Scientist: The target is a Bet v I/Major latex protein domain-containing protein from Pentapetalae, and its sequence is: MGSSTFTEERSSPVPAGKLFKALVLDSDNLLPKIMPQAFKSVETIEGDGGPGTIKKMNFTEGTEFKNLKNRIDALDKERMTYAHTIIEGGALQDKAESISYEVKFEATADGGCKVTNVSKYNLKSGAKIGEEQLKEAKAKSIAIFKAVEAYLLANPAAYV
The starting binder is: MSEKKFSSEEKEEIEKRFELAMSSLEEAFEIYFSSFEKEWDRRLRNGEISREEFERELERFLKGFEERYKMIEEAAEKAMKQ

Folding the sequences together gives this model.
């Protein structure tokens, strides 16, 4: 089987513009700062920040994965959409050729944000992704979201 | 010259924001702590680290989150000053 697709939604009282800036535009700087126990650094390997840019995320020593390479596929600041693909390392392990993501941030009536993420696992021939692996990936995604949310709630002047 | 005072409603909103910040950080902590335990327990069982190394890494991990909690507490104290 060649692919598996999952959709997730999350809500926050933090305004969509702030979340988009923190989680997408400035995450290279923010994540190592607020979660140094998980994220060590991010390097740009190729590109200038537009589509085709490849970035290497280095995880902190002792975590499950050493690094991953993420390619920017599309970035629309006005619509607050971001598409990107993990092309090497991380959760790909020996089961996926790539994992692609399409993320959208939408302002809500109460001044917060709804974030929708569609992930697609492009699986290697004969491979399956286990339910435990999916639960762990979802949990880590939630943890990153919650850590950033906590930071923004505590620092209302950030990303204004 | 500013004569600004927070209304009762403004103080409630500030308190609620920091309670939510704490709750969000606690959720992140619980998830990452579970992940940390799983990985380091595996390494300990496989002889890849000593008990002393595990204890040092646990202490480092907990300190990292403690600093995040402390930052929120300090921000809350500043925000609640008149």
């Amino acid at each position: 089987m060649g692919s598996s697709t999952f959709t997730e939604e999350r809500s926050s009282p933090v305004p969509a513009g702030k979340l988009f800036k923190a989680l997408v535009l400035d995450s290279d700087n923010l994540l190592p700062k607020i979660m140094p126990q998980a994220f060590k650094s991010v390097e740009t390997i190729e590109g200038d920040g537009g589509p085709g840019t490849i970035k290497k995320m280095n995880f902190t020593e002792g975590t499950e994965f050493k690094n991953l390479k993420n390619r920017i596929d599309a970035l629309d600041k006005e619509r607050m959409t971001y598409a990107h693909t993990i092309i090497e390392g991380g959760a790909l392990q020996d089961k996926a050729e790539s994992i692609s993501y399409e993320v959208k941030f939408e302002a809500t009536a109460d001044g917060g944000c709804k974030v929708t993420n569609v992930s697609k696992y492009n699986l290697k021939s004969g491979a399956k992704i286990g339910e435990e692996q999916l639960k762990e990936a979802k949990a880590k995604s939630i943890a990153i979201f919650k850590a950033v949310e906590a930071y923004l709630l505590a620092n209302p002047a950030a990303y204004v | 010259m500013s004569e600004k005072k927070f209304s009762s409603e403004e103080k409630e909103e500030i308190e609620k924001r920091f309670e939510l910040a704490m709750s969000s950080l606690e959720e992140a902590f619980e998830i990452y702590f579970s992940s940390f335990e799983k990985e380091w327990d595996r390494r300990l069982r496989n002889g890849e680290i000593s008990r002393e190394e595990f204890e040092r890494e646990l202490e480092r991990f907990l300190k990292g989150f403690e600093e995040r909690y402390k930052m929120i507490e300090e921000a809350a104290e500043k925000a609640m000053k008149q």

Colleague: All the structures here are computed, and each effect comes from comparing modelled interfaces, not from a measurement.

Scientist: The first trial is L25I + E27M on the binder's first helix. Does it give better predicted affinity than the best design so far, which is the start?

Colleague: No, about equal predicted affinity, so the start stays in place. Glu27 packs on the target's Lys146 and forms a salt bridge with it; Met27 keeps the packing but, having no charge, loses the bridge. Leu25 only grazes target Lys146 and Ala150, while Ile25 packs on target Ala147. Perhaps the new packing offsets the lost bridge.

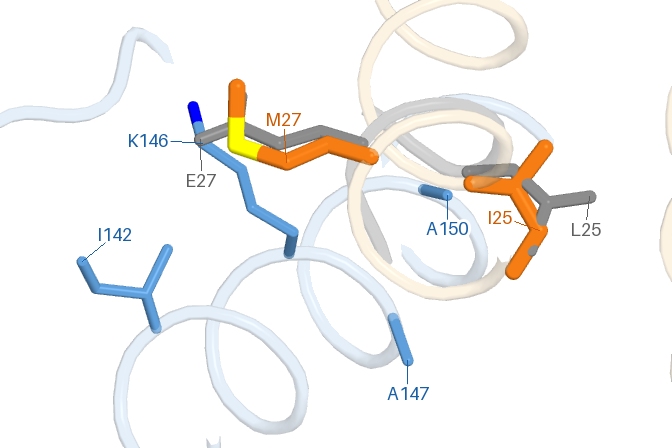
Close-up of L25I + E27M, with the old side chains in gray, the new ones in orange and the target's Ile142, Lys146, Ala147 and Ala150 in blue. Only one of the repeated predictions is pictured each time, with dashes for its possible hydrogen bonds; a bond that most other predictions lack is treated as absent in the text.

Scientist: Next is Y32W + R43Y, also on the first helix. What consequence does it have for predicted binding?

Colleague: Binding is predicted to become much weaker, and neither swap is kept. Tyr32 packs on the target's Met35, Ala38 and Ala143, and the side chain of Arg43 hydrogen-bonds to the backbone of target Thr63 while packing on Gly62. The binder shifts in the model, and neither Trp32 nor Tyr43 holds a steady contact. The larger Trp32 may fit poorly, but the trial can't separate the two swaps.

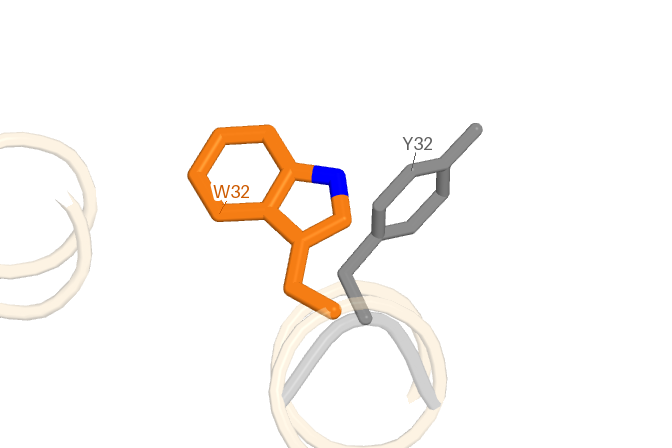
Close-up of Y32W, with the old binder laid onto the new pose; no target residue is close enough to be drawn.

Scientist: Does the L20E + E27A + K38H variant enhance predicted binding?

Colleague: No, it is predicted to reduce binding, so the start remains the best design so far. Ala27 is too short to do more than graze target Lys146, and the salt bridge is gone. Lys38 also bridges to the target's Glu132 and Glu136, whereas His38 has no steady contact. Position 20 sits at the edge near target Pro13 and Leu153, and touches them only lightly as Leu or Glu. The likely cost is lost charge pairing, though its share at each position is unknown.

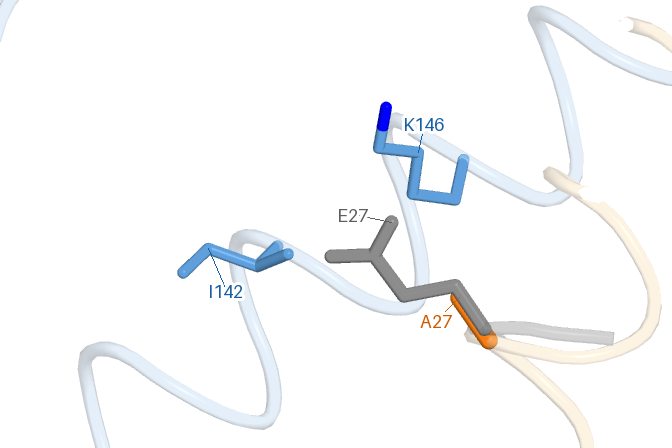
Close-up of E27A, with the target's Ile142 and Lys146.

Scientist: Does E27W + R43Q + F65Y give better predicted affinity than the best design so far?

Colleague: No, much poorer predicted affinity, and the start carries on. Trp27 packs on the target's Ile142 and Lys146, so position 27 keeps contact without its charge. Gln43 only brushes target Gly62 and Thr63, losing Arg43's hydrogen bond. On the second helix, Phe65 packs on target Gln37, but Tyr65 finds no steady partner. The losses at 43 and 65 plausibly outweigh the packing at 27.

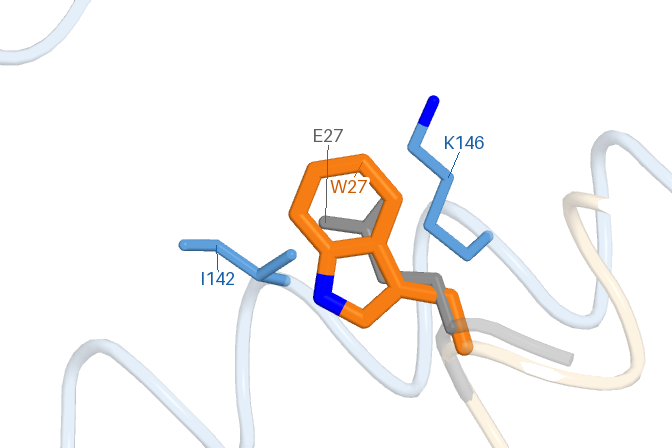
Close-up of E27W, with the target's Ile142 and Lys146.

Scientist: What does E39K + R68I do to predicted binding? One swap is on each helix.

Colleague: Binding is predicted to become weaker, so neither swap is carried forward. The contacts don't explain it. Glu39 packs on target Glu64; Lys39 still does, and adds packing on Thr63 and a hydrogen bond to that residue's backbone. Arg68 packs on target Ile34, and so does Ile68.

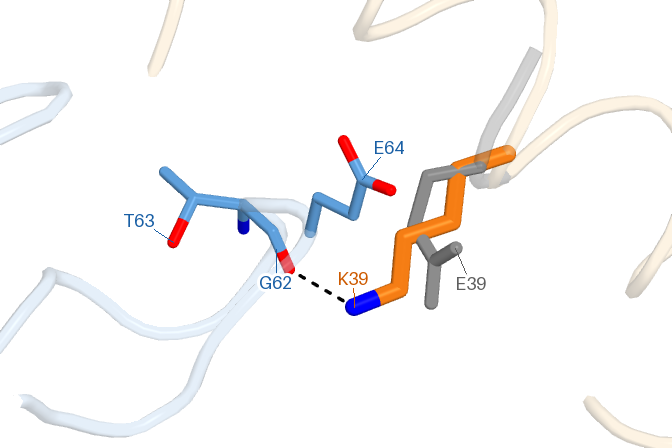
Close-up of E39K, with the target's Gly62, Thr63 and Glu64.

Scientist: Does the E27N + Y32F variant enhance predicted binding?

Colleague: No, predicted binding is essentially unaltered, and the start stays. Asn27 gives up the salt bridge but still packs on target Lys146. Phe32 keeps all of Tyr32's packing, on target Met35, Ala38 and Ala143. Phe is Tyr without the hydroxyl, so that group probably matters little here.

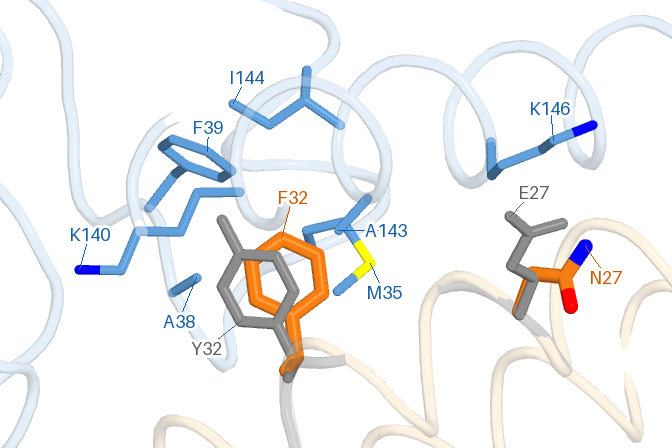
Close-up of E27N + Y32F, with the target's Met35, Ala38, Phe39, Lys140, Ala143, Ile144 and Lys146.

Scientist: F18E + A21V + L25V changes three nonpolar residues on the first helix. Is its predicted affinity better than that of the best design so far?

Colleague: No, much poorer predicted affinity, and none of the three is kept. Phe18 packs on target Ala154, and Ala21 on target Ala150 and Leu153. With the swaps, the model can no longer place the binder reliably, so there are no new contacts to read. Putting a charged Glu18 against a nonpolar patch is a plausible cause, but the trial doesn't isolate it.

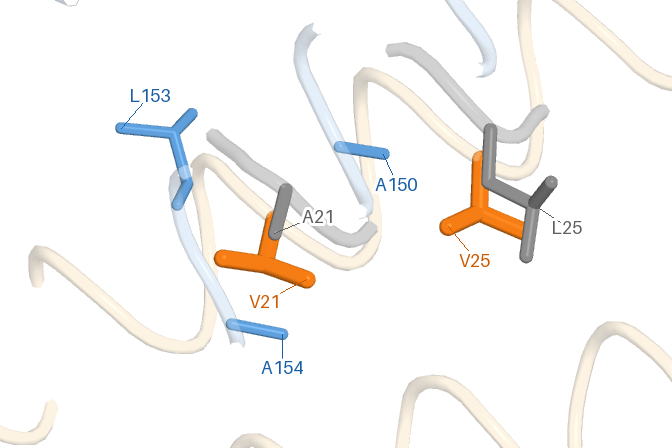
Close-up of A21V + L25V, with the target's Ala150, Leu153 and Ala154.

Scientist: On the second helix, what consequence does F65I + M71L + I72K have for predicted binding?

Colleague: Binding is predicted to become much weaker, and the start is retained. Phe65 packs on target Gln37, Ile72 packs on target Ala154, and Met71 lies at the fringe by Tyr151 and Asn155. The variant has no dependable predicted placement. Lys72 would bring a charge to a nonpolar contact, which may hurt, but all three swaps are in play.

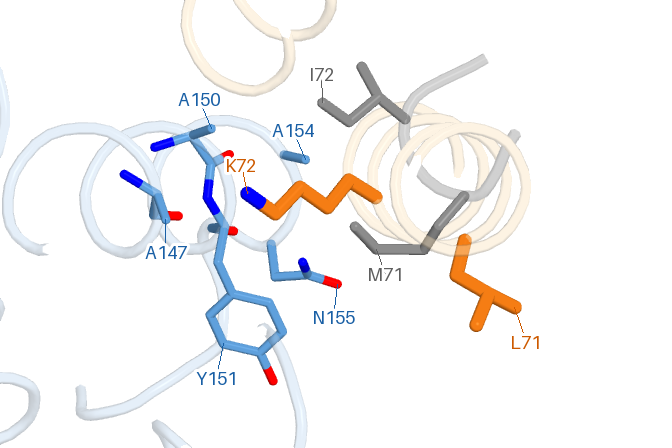
Close-up of M71L + I72K, with the variant laid onto the earlier design's pose and the target's Ala147, Ala150, Tyr151, Ala154 and Asn155.

Scientist: Does the R17N + F65H variant enhance predicted binding?

Colleague: No, it is predicted to reduce binding, so both positions go back. Arg17's side chain hydrogen-bonds to the backbone of target Leu153 and packs on Leu153 and Pro156. The shorter Asn17 keeps only the packing on Leu153. His65 loses Phe65's contact with target Gln37. Both losses could contribute, despite new contacts from Tyr32 and Met71 to target Lys140 and Tyr151.

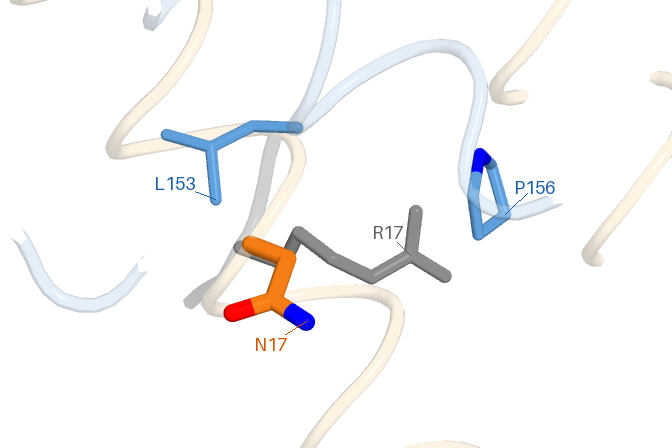
Close-up of R17N, with the target's Leu153 and Pro156.

Scientist: Does S35P + F61S, one swap per helix, give better predicted affinity than the best design so far?

Colleague: No, much poorer predicted affinity, and the start stands. Ser35 only grazes target Lys140, and Pro35 has no steady contact. Phe61 packs on target Gln37, while the small Ser61 merely brushes it. Proline tends to disrupt a helix, so Pro35 may do harm beyond its own contacts, but Ser61 could share the blame.

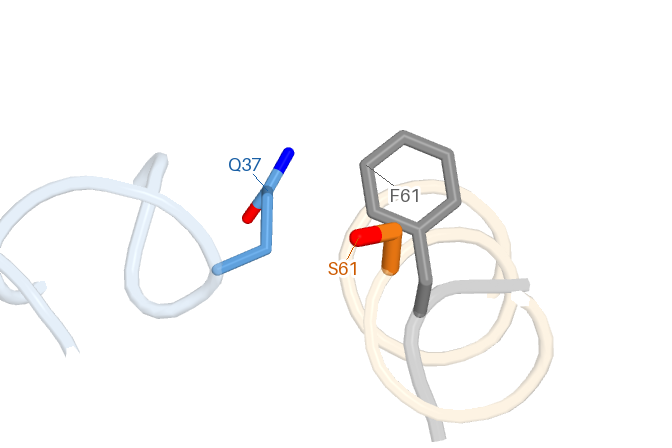
Close-up of F61S, with the target's Gln37.

Scientist: What happens to predicted binding with Y32P + S35G + I72A?

Colleague: Binding is predicted to become much weaker, and nothing is carried forward. The binder loses its reliable placement in the model. Tyr32's packing on target Met35, Ala38 and Ala143 and Ile72's on Ala154 can no longer be counted on. Pro and Gly both suit helices poorly, which is a likely but unisolated reason.

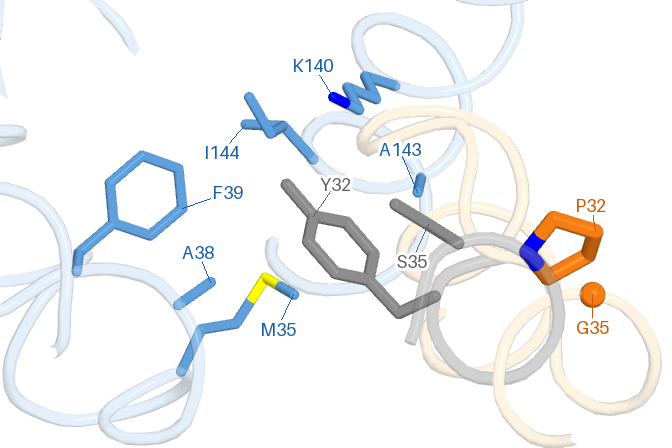
Close-up of Y32P + S35G, with the variant laid onto the earlier design's pose and the target's Met35, Ala38, Phe39, Lys140, Ala143 and Ile144.

Scientist: Does the A28G + R43N + F65A variant enhance predicted binding?

Colleague: No, it is predicted to reduce binding greatly, so the start remains. Ala28 packs on the target's Ala143, Lys146 and Ala147; Gly28, with no side chain, just skims the first two. Asn43 and Ala65 have no steady contacts, so Arg43's hydrogen bond to Thr63 and Phe65's packing on Gln37 both go. Three smaller side chains probably leave too little contact.

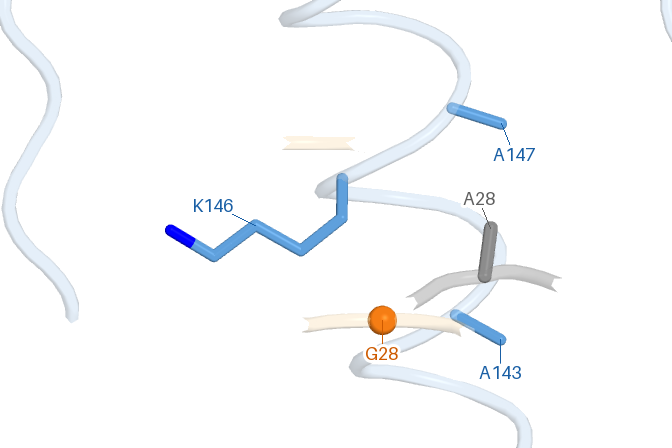
Close-up of A28G, with the target's Ala143, Lys146 and Ala147.

Scientist: Next is A28S + Y32L. Is the predicted affinity better than that of the best design so far?

Colleague: Yes, better predicted affinity, and both swaps are carried forward. Ser28 keeps Ala28's packing on target Ala143, Lys146 and Ala147, and its side chain adds a hydrogen bond to the backbone of Ala143. Leu32 still packs on target Met35 and Ala143 but drops Ala38, and Phe65 loses its packing on Gln37. The new hydrogen bond may account for the gain, though the swaps aren't tested apart.

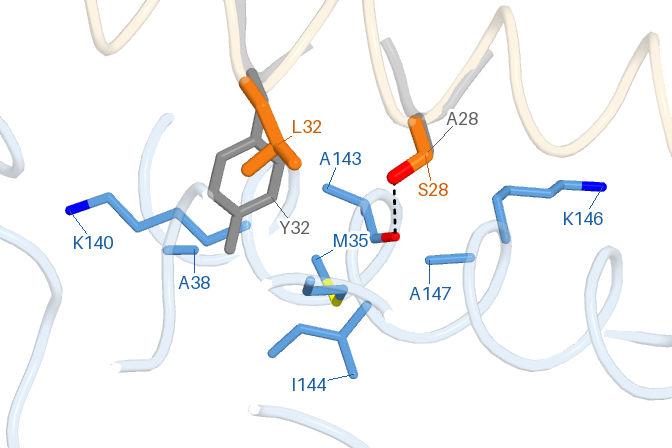
Close-up of A28S + Y32L, with the target's Met35, Ala38, Lys140, Ala143, Ile144, Lys146 and Ala147.

Scientist: On that new background, what consequence does F18I + R43F + F65Y have for predicted binding?

Colleague: Binding is predicted to become much weaker, so the A28S + Y32L design stays. The model no longer places the binder with any confidence. At stake are Phe18's packing on target Ala154 and Arg43's contacts with Gly62 and Thr63; Phe65 has no steady contact at this stage. Phe43 can't replace Arg43's side-chain hydrogen bond, which may be part of the problem.

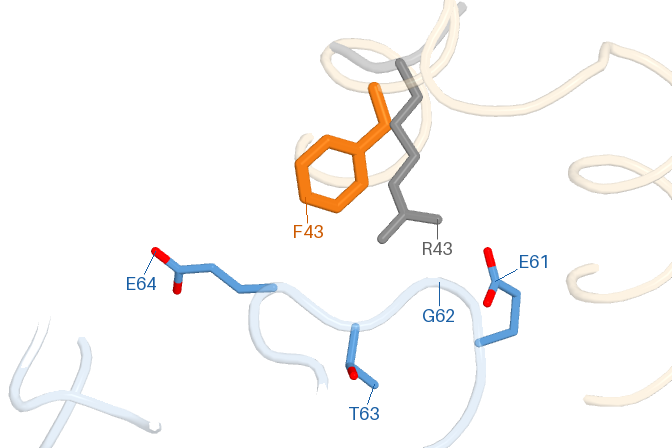
Close-up of R43F, with the variant laid onto the earlier design's pose and the target's Glu61, Gly62, Thr63 and Glu64.

Scientist: Does the S24E + F36R + F61V variant enhance predicted binding?

Colleague: No, it is predicted to reduce binding greatly, and none of it is kept. Ser24 packs on target Lys146 and Ala150 and hydrogen-bonds to Glu149. Phe61 packs on target Gln37, while Phe36 has no steady contact. The variant again lacks a trustworthy placement. Glu24 would put a negative charge near the target's Glu149, a possible source of repulsion, but the other swaps cloud the picture.

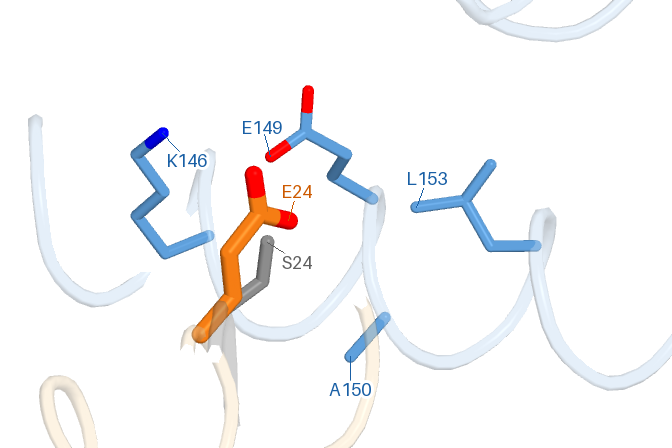
Close-up of S24E, with the variant laid onto the earlier design's pose and the target's Lys146, Glu149, Ala150 and Leu153.

Scientist: K4R + E39H + E57Y touches a loop and both helices. Does it give better predicted affinity than the best design so far?

Colleague: Yes, better predicted affinity, and all three swaps are carried forward. Position 4 touches nothing before or after. His39 packs on target Glu64 as Glu39 does, but without the like charge. Glu57 has no steady contact, whereas Tyr57 packs on target Glu61 and Gly62. Phe36 now packs on target Ala38 and Thr63, though Leu32 loses Met35 and Trp40 its packing on Gly62. Easing negative charge beside Glu61 and Glu64 is a plausible reason; the share of each swap is unknown.

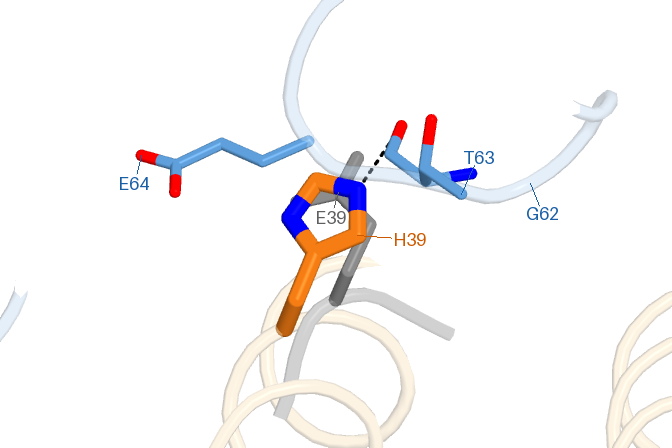
Close-up of E39H, with the target's Gly62, Thr63 and Glu64.

Scientist: What does S28P + F36S do to predicted binding?

Colleague: Binding is predicted to become much weaker, so the design with Arg4, His39 and Tyr57 stays. Ser28's hydrogen bond to the backbone of target Ala143 and Phe36's packing on Ala38 and Thr63 are both at risk, and the model finds no reliable placement. Proline in mid-helix is a likely culprit, though Ser36 changes too.

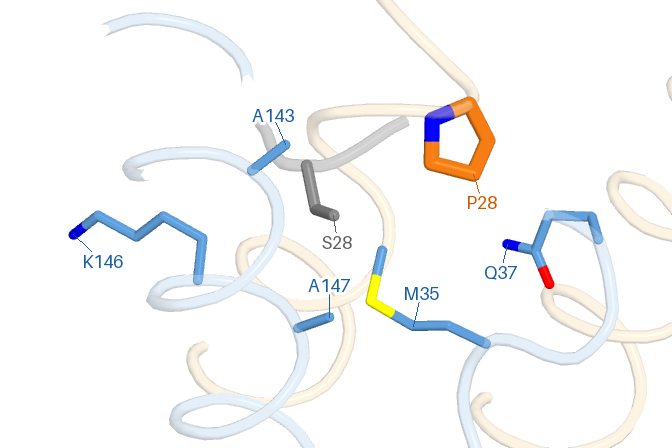
Close-up of S28P, with the variant laid onto the earlier design's pose and the target's Met35, Gln37, Ala143, Lys146 and Ala147.

Scientist: Does the L32Q + F36N variant enhance predicted binding?

Colleague: No, predicted binding is about unaltered, and neither swap is adopted. Leu32 packs on target Ala143; Gln32 instead packs on Met35 and hydrogen-bonds to Gln37. Asn36 loses Phe36's packing on target Ala38 and Thr63. The polar contact may make up for the lost packing.

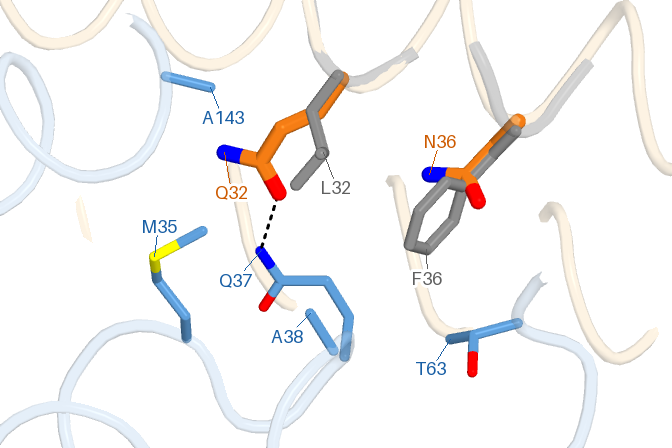
Close-up of L32Q + F36N, with the target's Met35, Gln37, Ala38, Thr63 and Ala143.

Scientist: That is the last trial. Which design is best overall?

Colleague: The one carrying K4R, A28S, Y32L, E39H and E57Y, predicted to bind better than the start: MSERKFSSEEKEEIEKRFELAMSSLEESFEILFSSFEKHWDRRLRNGEISREEFERYLERFLKGFEERYKMIEEAAEKAMKQ

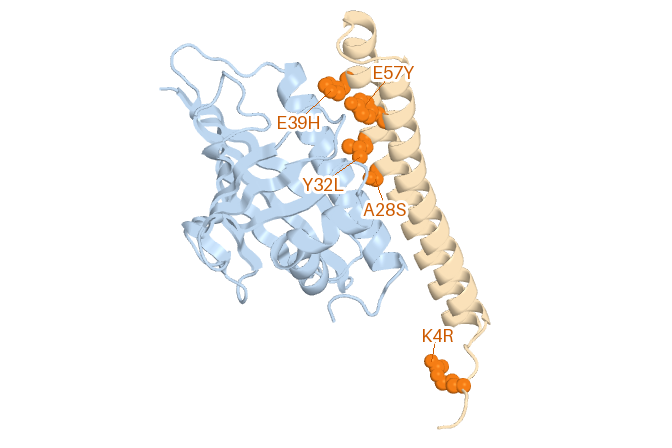
The whole final complex, with the target in pale blue, the binder in pale orange and the side chains that differ from the start as orange spheres.

Scientist: So what does this target want from a binder?

Colleague: The predictions favor a first helix lying along the target's 139–154 stretch. Position 28 wants a small side chain, with Ser ahead of Ala, while Gly and Pro appear only in variants that do far worse. Position 32 accepts Leu, Tyr, Phe or even Gln; Trp and Pro occur only in large losses. Position 27 needs to keep packing on target Lys146, and its salt bridge seems dispensable.

At the ends, Arg17 and Arg43 look worth keeping for their hydrogen bonds to the target's backbone. All four replacements at 43 come with large predicted losses, though always beside other swaps. Near the target's Glu61 and Glu64, His39 and Tyr57 look favorable as a pair, while Lys39 does not help in its one trial.

On the second helix, aromatic Phe61 and Phe65 facing target Gln37 are the safer choice. Every trial changing either does worse, but none changes it alone, and the design with Ser28 and Leu32 improves even without Phe65's contact. What to avoid is proline within the helices, charge at nonpolar positions 18 and 72, and trimming several contacts at once.